Researcher: Here are the two chains we start from, each numbered from its first residue.

Target, the chaperone protein ClpB from Bacillota, possibly a single domain of it: MFYKPLNKEAITTIVDLLMKELNSRLKENKLKCTLTPRAKAFIAEEGFDPVYGARPLKRYLQKTVETLIAKIIIKDDPKPDTEFIVDEKNGELFVKGH

Binder, an 83-residue minibinder: NNEEEELLDPNTPAGRLRMLKERLARKKRFRKWMEQHREGLKGHLGDDNAEETRRTIREIERLLRILERQMRRVRRMIRRLEQ

Co-folded model of the target and the binder:
């Protein structure tokens, strides 16, 4: 009997859950963050550890996505109901239009 | 009602004061969010890559200092309108 390895779809589902947690905290400030499919796949690949699972993934998301958003809020003082769309290009995460 | 219309119009003194107080409130809520983010990162200092996590924490602390300066400027604008 063999253990089934985690697949890409399960990992991206974990990213979706972590983004839901992030967005619940952003909601107090009337802000929202959405990952493009490309950014989600990149985060899943870069942040997942087959030994430690989702724990490094949460840490990775906090260090990258949440810090990116903090920088933009300081710079731009966004109005309520602003949505941040995070994308990936050439191994780098960025907020579209920034 | 003229008082209500003045509060909604950002070109009046009452409307501008309302907008500045709302801006300050947003910055206070964002400071709380950033402090929570920093505390979450501190929870990872026992893991591998602690130096990278410390660097990220220092960056958040720098951003908090910038936010405090922004809030001081808004508070001064509010005080001047109330005088």
């Amino acid at each position: 009997m063999f253990y089934k390895p985690l697949n890409k779809e399960a990992i991206t589902t974990i990213v979706d859950l972590l983004m839901k947690e992030l967005n619940s905290r952003l909601k107090e400030n009337k802000l929202k963050c959405t990952l493009t499919p490309r950014a989600k796949a990149f985060i899943a690949e870069e942040g997942f550890d087959p030994v430690y699972g989702a724990r490094p993934l949460k840490r990775y998301l906090q260090k990258t996505v949440e810090t990116l958003i903090a920088k933009i809020i300081i710079k731009d003082d966004p109005k309520p109901d602003t949505e941040f769309i995070v994308d990936e290009k050439n191994g780098e995460l960025f907020v579209k239009g920034h | 009602n003229n008082e209500e219309e003045e509060l909604l119009d950002p070109n009046t003194p009452a409307g501008r004061l309302r907008m500045l107080k709302e801006r300050l409130a947003r910055k206070k809520r964002f400071r709380k969010w950033m402090e929570q983010h920093r505390e979450g990162l501190k929870g990872h200092l026992g893991d591998d890559n602690a130096e990278e996590t410390r660097r990220t924490i220092r960056e958040i602390e720098r951003l908090l200092r910038i936010l405090e300066r922004q809030m001081r400027r808004v508070r001064r604008m509010i005080r001047r309108l109330e005088q």

Where do they meet?

Modeller: On the target, mostly along two helices. One runs through L22, R25, L26, E28 and N29; the other carries R55, R59, Q62, K63, E66, A70, K71, I73 and I74, with D77 and P78 in the loop beyond. The binder answers with its helices 2 and 3 and the loop between them. Every structure here, and every verdict of better, worse or unchanged, is a computational estimate and not a measurement.

Researcher: The starting design is the current lead. The first trial has R to A at position 26 and E to L at position 52. R26, in helix 2, lies against the target's P80; E52, at the start of helix 3, forms a salt bridge with the target's K63. Is this variant worse at binding the target than the current lead?

Modeller: Yes, it is predicted to be worse, so the lead stays. A26 only grazes the target's N29, while L52 rests on K63 without pairing with it. A likely reason is that leucine has no charge to offer a lysine, though the two edits can't be separated.

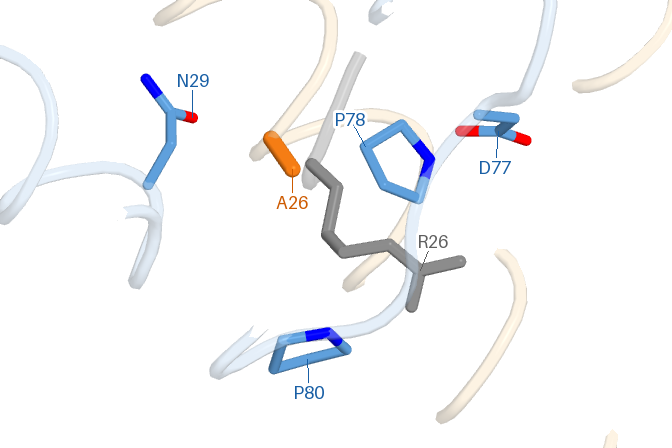
R to A at binder position 26, near the target's N29, D77, P78 and P80, with the old side chain in gray, the new one in orange and the target's residues in blue. Throughout, dashed lines are the polar contacts of just the one model drawn; the description keeps to bonds found in a majority of the models.

Researcher: Next, I to F at position 66 and L to F at position 67. Both sit in helix 3 and press on the target's I74. Would you be able to tell me whether this pair damages the interface?

Modeller: Yes, predicted binding suffers badly, and the lead is unchanged. Both phenylalanines still touch I74, but the binder's F30 loses its contact with I74 and its L63 loses the target's A70. The extra bulk probably crowds its neighbors.

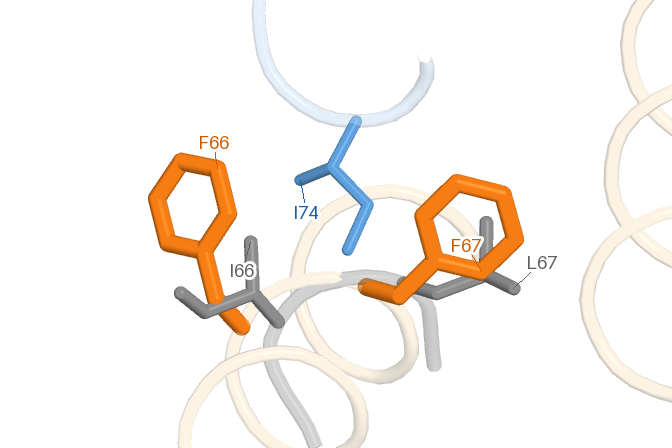
I to F at position 66 and L to F at position 67, beside the target's I74.

Researcher: Now F to M at position 30, T to S at position 56 and E to K at position 59. F30, in helix 2, packs against the target's A70, I73 and I74, and its backbone hydrogen-bonds to N29. In helix 3, T56 lies on K63, and E59 both packs on K71 and forms a salt bridge with it. Does this turn the design into a better or a worse binder?

Modeller: A much worse one, by the prediction, so none of the three is kept. M30 keeps the backbone bond but packs only on I73 and P78. S56 still touches K63, and K59 has no steady contact. Lysine facing the target's K71 puts like charges together, which probably contributes.

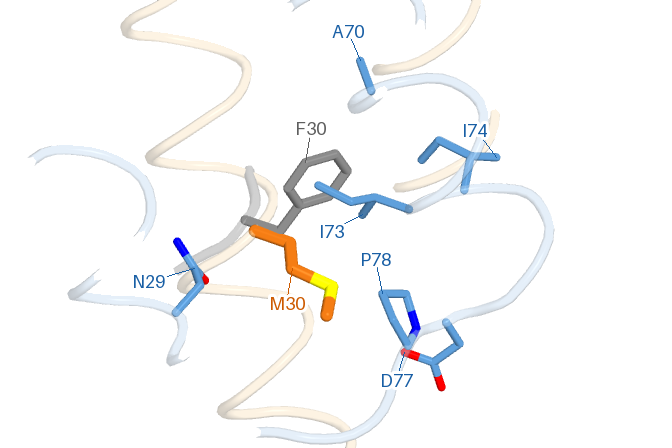
F to M at position 30, among the target's N29, A70, I73, I74, D77 and P78.

Researcher: The next trial has H to Y at position 37, L to N at position 41 and E to Y at position 52. H37, midway along helix 2, packs on the target's Q62 and E66 and hydrogen-bonds to E66 and T67. L41, a turn later, covers Q62 and K63. E52 still pairs with K63. Does the set improve binding to the target?

Modeller: No, it makes predicted binding far worse, and the lead holds. Y37 keeps much of the old contact but loses the hydrogen bond to E66. N41 has no steady contact, and Y52 packs on K63 without a salt bridge. Asparagine is probably too polar and too short to do leucine's job at 41, but the blame can't be divided among the three.

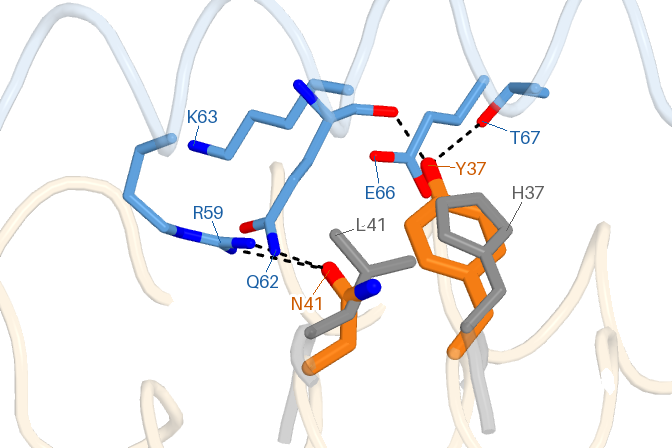
H to Y at position 37 and L to N at position 41, facing the target's R59, Q62, K63, E66 and T67.

Researcher: Next come R to T at position 29, F to I at position 30 and W to S at position 33, all in helix 2. R29's side chain hydrogen-bonds to the backbone of the target's E28. F30 has the contacts we described, and W33 packs on R25, L26, E66 and A70. Where does this variant land relative to the current lead?

Modeller: Below it, according to the prediction, so the lead stays. T29 packs on N29, I30 reaches only I73, and S33 makes a single hydrogen bond to N29. Replacing a large aromatic with small, polar serine probably leaves the middle of the site poorly covered.

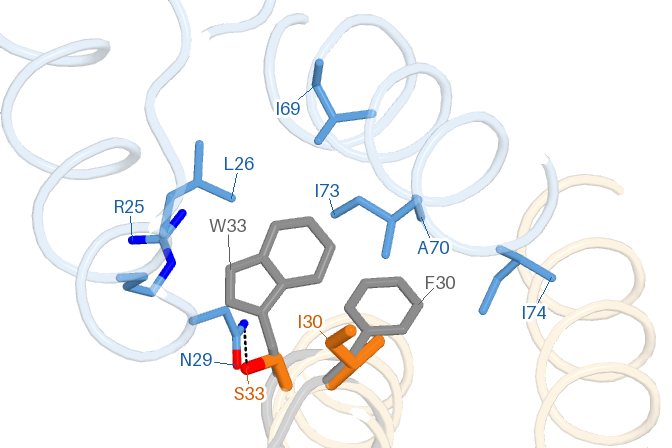
F to I at position 30 and W to S at position 33, near the target's R25, L26, N29, I69, A70, I73 and I74.

Researcher: What about R to K at positions 26 and 29 together? R26 lies against the target's P80, and R29 bonds to the backbone of E28. Does the variant lose affinity for the target?

Modeller: Yes, affinity is predicted to drop, and both arginines stay. K26 only brushes N29 and P78, and K29 only brushes E28 and N29. Positive charge is kept, so charge alone does not seem to be enough; arginine's broader, flatter end group offers more ways to make contact.

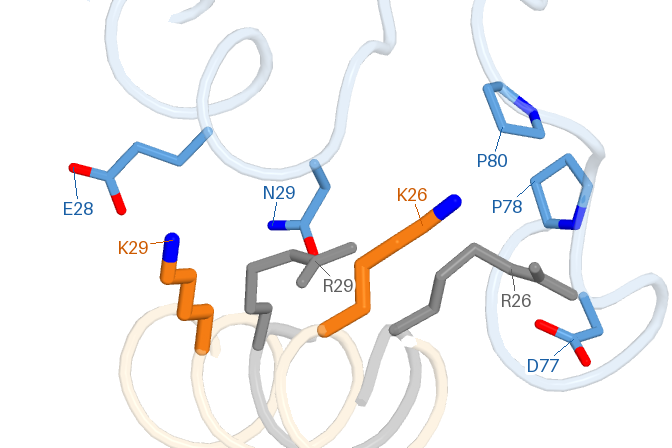
R to K at positions 26 and 29, near the target's E28, N29, D77, P78 and P80.

Researcher: Then R to A at position 29, L to W at position 41 and D to S at position 48. R29 and L41 have the contacts already given, and D48, in the loop after helix 2, sits near the target's R59 without holding it firmly. Is this one worse at binding than the current lead?

Modeller: Yes, it is predicted to be worse, and nothing carries forward. W41 gains R59 while keeping Q62 and K63, A29 only grazes N29, and S48 is as loosely placed as D48. Elsewhere, the binder's L63 loses A70. The contacts don't settle which edit matters most, though alanine plainly cannot replace arginine's hydrogen bond.

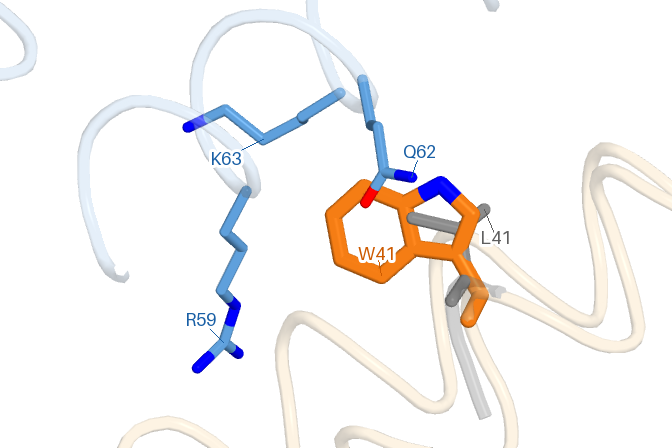
L to W at position 41, against the target's R59, Q62 and K63.

Researcher: Now F to Y at position 30 and W to F at position 33. F30 packs on the target's A70, I73 and I74 with its backbone bonded to N29; W33 packs on R25, L26, E66 and A70. Does this pair damage the interface?

Modeller: No, it likely benefits binding, by the prediction, and both edits join the current lead. Y30 keeps the backbone bond, packs on I73 and D77, and adds hydrogen bonds to D77 and to the backbone of P78. F33 packs on L22, R25, L26, E66 and I73, and its backbone bonds to R25. Around them, the binder's K32 pairs with E28 and Q36 bonds to R25. Tyrosine's hydroxyl and a slimmer ring at 33 may both help, but this trial doesn't separate them.

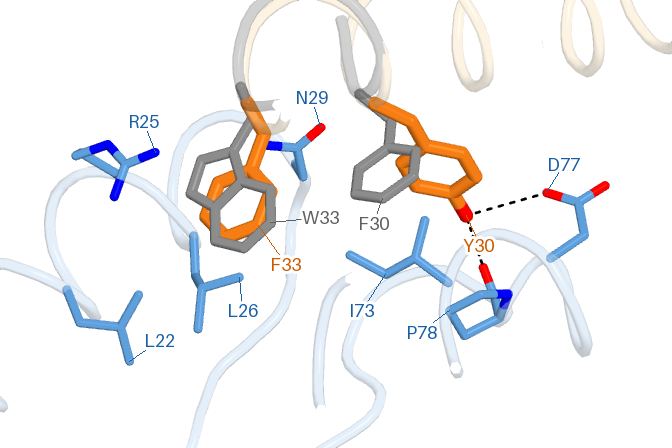
F to Y at position 30 and W to F at position 33, among the target's L22, R25, L26, N29, I73, D77 and P78.

Researcher: From this new lead, take F to W at position 33, E to A at position 52 and I to R at position 60. F33 has the contacts you just listed, E52 now packs on K63 as well as pairing with it, and I60, in helix 3, only skims the target's T67 and A70. A better or a worse binder?

Modeller: A far worse one, as modelled, so F33, E52 and I60 remain. W33 reaches I69 and A70 but loses L22 and the backbone bond to R25. A52 hardly meets K63, and R60 gains a hydrogen bond to T67. Alanine has no charge to pair with K63, which is one probable cost among three edits.

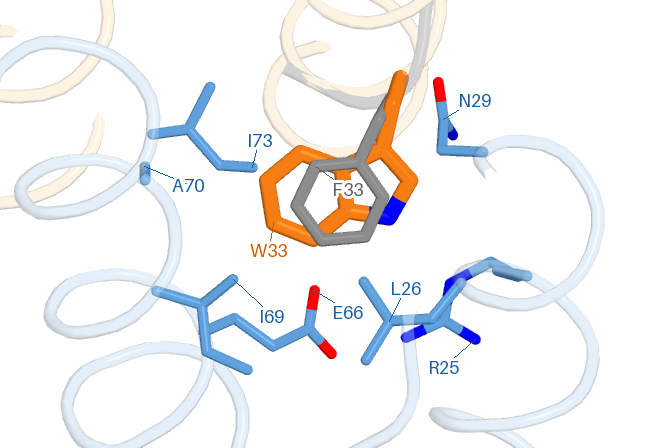
F to W at position 33, near the target's R25, L26, N29, E66, I69, A70 and I73.

Researcher: Next, Q to E at position 36, G to W at position 43 and L to F at position 63. Q36 hydrogen-bonds to the target's R25, and G43's backbone bonds to R55; both are in helix 2. L63, in helix 3, packs on A70, K71 and I74. Does this improve binding to the target?

Modeller: No, it's predicted to be roughly neutral, and the lead is kept as it was. E36 forms a salt bridge with R25 but sits close to the like-charged E28. W43 finds no steady contact, and F63 packs on the same three residues as leucine did. Gains and losses probably offset each other; at 63, one greasy side chain simply replaces another.

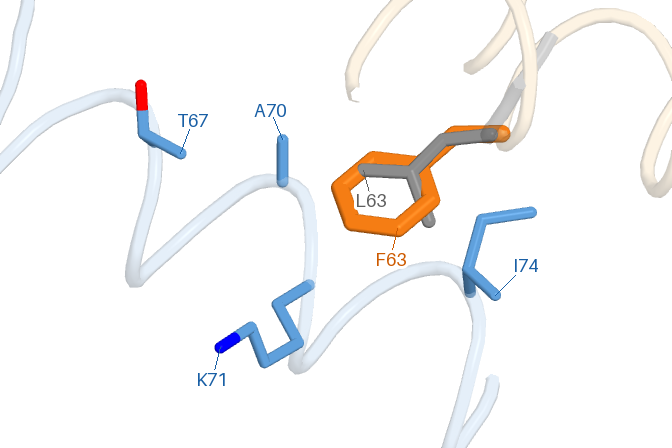
L to F at position 63, against the target's T67, A70, K71 and I74.

Researcher: Then M to Y at position 34, D to W at position 47 and E to D at position 52. M34, in helix 2, packs on the target's A70 and I74. D47, in the loop, pairs with R55 and R59, and E52 packs on K63 and pairs with it. Where does the variant land relative to the current lead?

Modeller: Below it, in the prediction, so all three are dropped. Y34 bonds to the backbone of A70 and I74 but no longer packs on I74. W47 lies on the target's Y52 and R55 with no salt bridge, and D52 keeps its pairing with K63 but not the packing. Tryptophan brings no charge to two arginines, a plausible part of the loss.

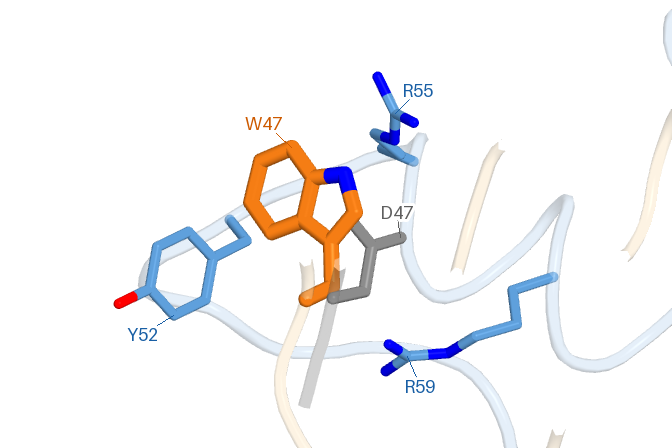
D to W at position 47, near the target's Y52, R55 and R59.

Researcher: Now K to E at position 27, F to Y at position 33 and E to L at position 59. K27, in helix 2, forms a salt bridge with the target's D77. F33 packs on L22, R25, L26, E66 and I73, and E59 packs on K71. Does the variant lose affinity for the target?

Modeller: Yes, affinity is expected to fall, and the lead stands. E27 has no steady contact, though the binder's R23 takes up D77. Y33 keeps the same packing and bonds to E66, but its backbone bond to R25 is gone. L59 still packs on K71. Turning a positive charge into a negative one opposite D77 is the likeliest single harm, though it isn't isolated.

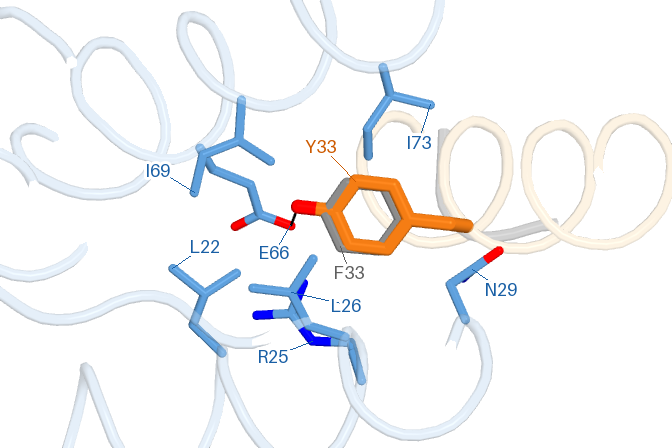
F to Y at position 33, among the target's L22, R25, L26, N29, E66, I69 and I73.

Researcher: Next, D to A at position 47 and E to W at position 59. D47 pairs with the target's R55 and R59, and E59 packs on K71. Is this variant worse at binding than the current lead?

Modeller: Yes, it is predicted to be far worse, and neither edit is kept. A47 touches only R59, while W59 packs on T67 and K71. The binder's D48 picks up a salt bridge with R59, yet G43 loses its bond to R55. Removing the acid at 47 probably costs more than its neighbor recovers.

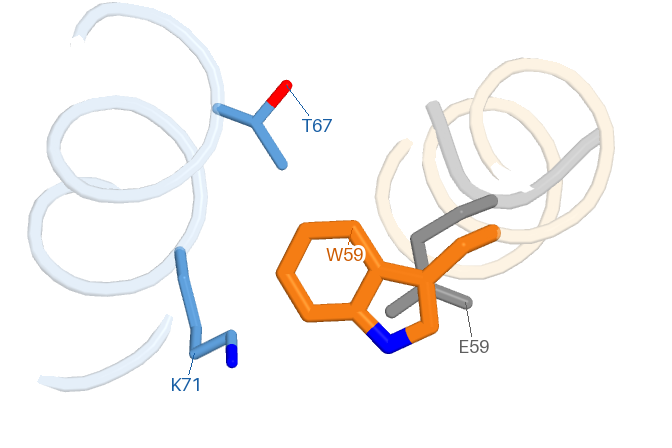
E to W at position 59, against the target's T67 and K71.

Researcher: Now M to F at position 34, D to P at position 48 and Q to R at position 70. M34 packs on the target's A70 and I74, D48's backbone bonds to R59, and Q70's side chain, in helix 3, bonds to the backbone of I74. Would you be able to tell me whether this damages the interface?

Modeller: It does not; binding likely benefits, by the prediction, and all three edits join the current lead. F34 packs on A70, I73 and I74. P48 gives up the bond to R59 and barely meets it, while R70 keeps the bond to I74's backbone. A larger aromatic surface over the isoleucines is a reasonable explanation, but credit belongs to the set.

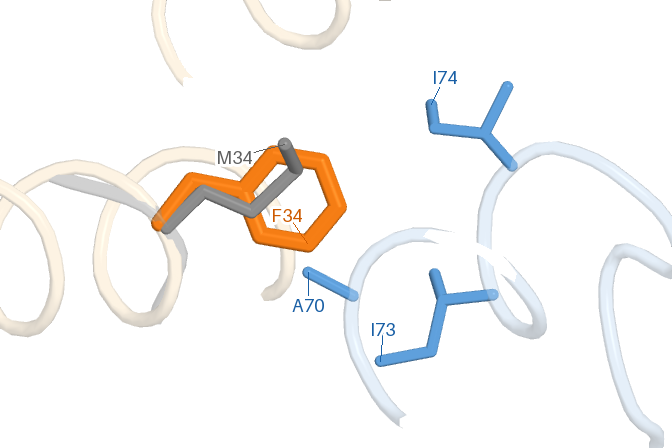
M to F at position 34, beside the target's A70, I73 and I74.

Researcher: With that as the lead, consider Q to T at position 36, L to F at position 41 and L to F at position 67. Q36 bonds to the target's R25, L41 packs on Q62 and K63, and L67 packs on I74. Does this make a better or a worse binder?

Modeller: A much worse one, as predicted, so the lead is unchanged. The modelled placement is too uncertain to read contacts for any of the three new residues. Threonine is shorter than glutamine and may not reach R25, but that is only a guess.

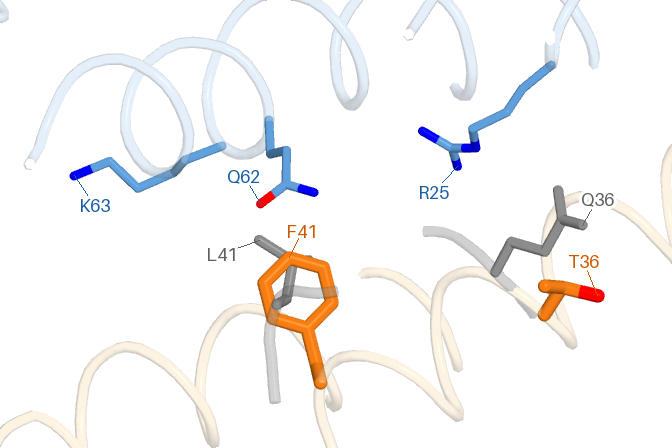
Q to T at position 36 and L to F at position 41, near the target's R25, Q62 and K63.

Researcher: Then E to V at position 6, A to E at position 14 and N to G at position 49. E6, in helix 1, and A14, at the start of helix 2, have no steady contact with the target; N49, in the loop, just grazes K63. Does this improve binding to the target?

Modeller: No, it's roughly neutral in the prediction, and the lead keeps its original residues. V6 and E14 still touch nothing steadily. G49's backbone bonds to K63, and the binder's T53 gains contact with K63 too, while F33 loses I69. Two of the three edits lie away from the interface, which fits a small effect.

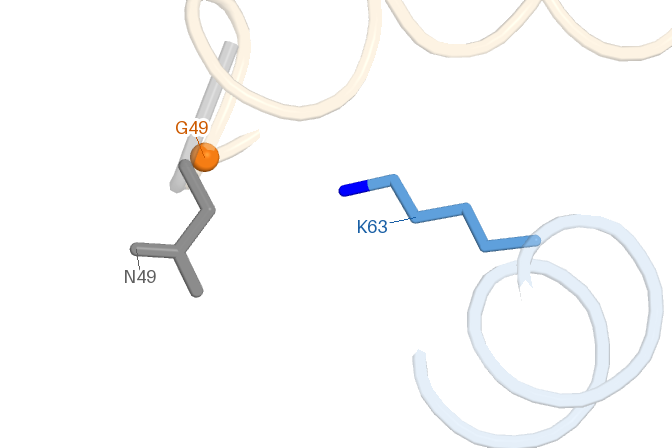
N to G at position 49, by the target's K63.

Researcher: Next, D to Q at position 47 and L to Q at position 63. D47 packs on and pairs with the target's R55 and R59; L63 packs on A70, K71 and I74. Where does it land relative to the current lead?

Modeller: Far below it, by the prediction, so both originals stay. Q47 holds R59 by a hydrogen bond but loses R55, and Q63 loses A70. The binder's F33, Q36 and G43 also lose their hydrogen bonds to the target. Glutamine is neutral where the arginines favor an acid, and polar where the surface is greasy; either could weigh most.

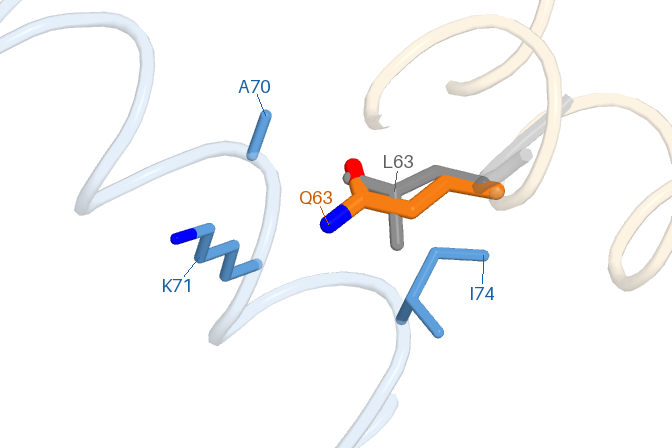
L to Q at position 63, against the target's A70, K71 and I74.

Researcher: And R to V at position 26 with Y to F at position 30? R26 now forms a salt bridge with the target's D77. Y30 packs on N29 and I73, with its backbone bonded to N29 and its side chain to the backbone of P78. Does the variant lose affinity for the target?

Modeller: No, affinity is predicted to be preserved, but with no gain the lead keeps R26 and Y30. V26 only grazes N29. F30 loses the side-chain bond, keeps the backbone one, and packs on N29, L31, I73 and P78. The wider packing may make up for the lost polar contacts.

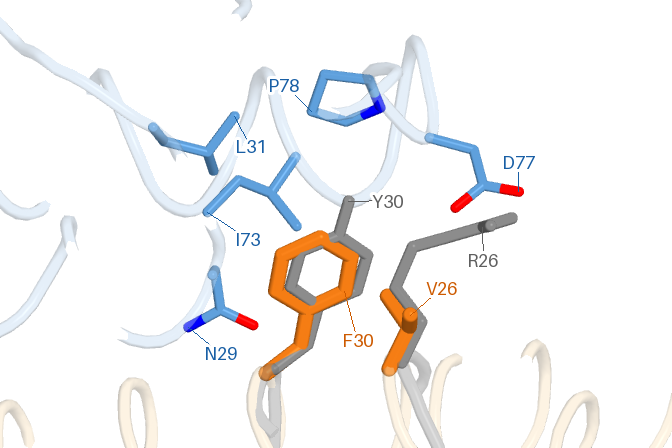
R to V at position 26 and Y to F at position 30, near the target's N29, L31, I73, D77 and P78.

Researcher: Which design stands at the end?

Modeller: The one carrying Y30, F33, F34, P48 and R70, predicted to bind better than the starting design.

Final binder: NNEEEELLDPNTPAGRLRMLKERLARKKRYRKFFEQHREGLKGHLGDPNAEETRRTIREIERLLRILERRMRRVRRMIRRLEQ

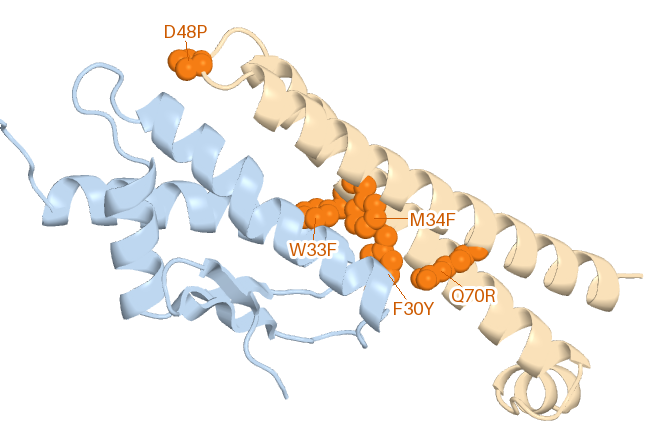
The whole final complex, with the target in pale blue, the binder in pale orange and the side chains that differ from the start as orange spheres.

Researcher: So what does this target want from a binder?

Modeller: The predictions favor an aromatic and greasy center with charges matched around it. At 33, phenylalanine looks best: tryptophan, serine and tyrosine all appear in weaker sets. At 30, tyrosine and phenylalanine look interchangeable, while methionine and isoleucine appear only in losing sets. Phenylalanine at 34 belongs to a winning set. Position 63 needs a hydrophobic residue, leucine or phenylalanine; leucine is the safer choice at 41 and 67, where every replacement comes with a loss.

Around that center, keep an acid at 47 for R55 and R59, and glutamates at 52 and 59 near K63 and K71. Every replacement at those three positions sits in a worse set, though always alongside other edits. Keep K27 facing D77. R26 is less certain: alanine and lysine appear in losing pairs, but valine is tolerated alongside F30.

Avoid like charges facing each other, polar residues in the greasy patch, and extra bulk at 66 and 67 together. Because nearly every edit here was tried in company, these are leanings to test one at a time, not rules.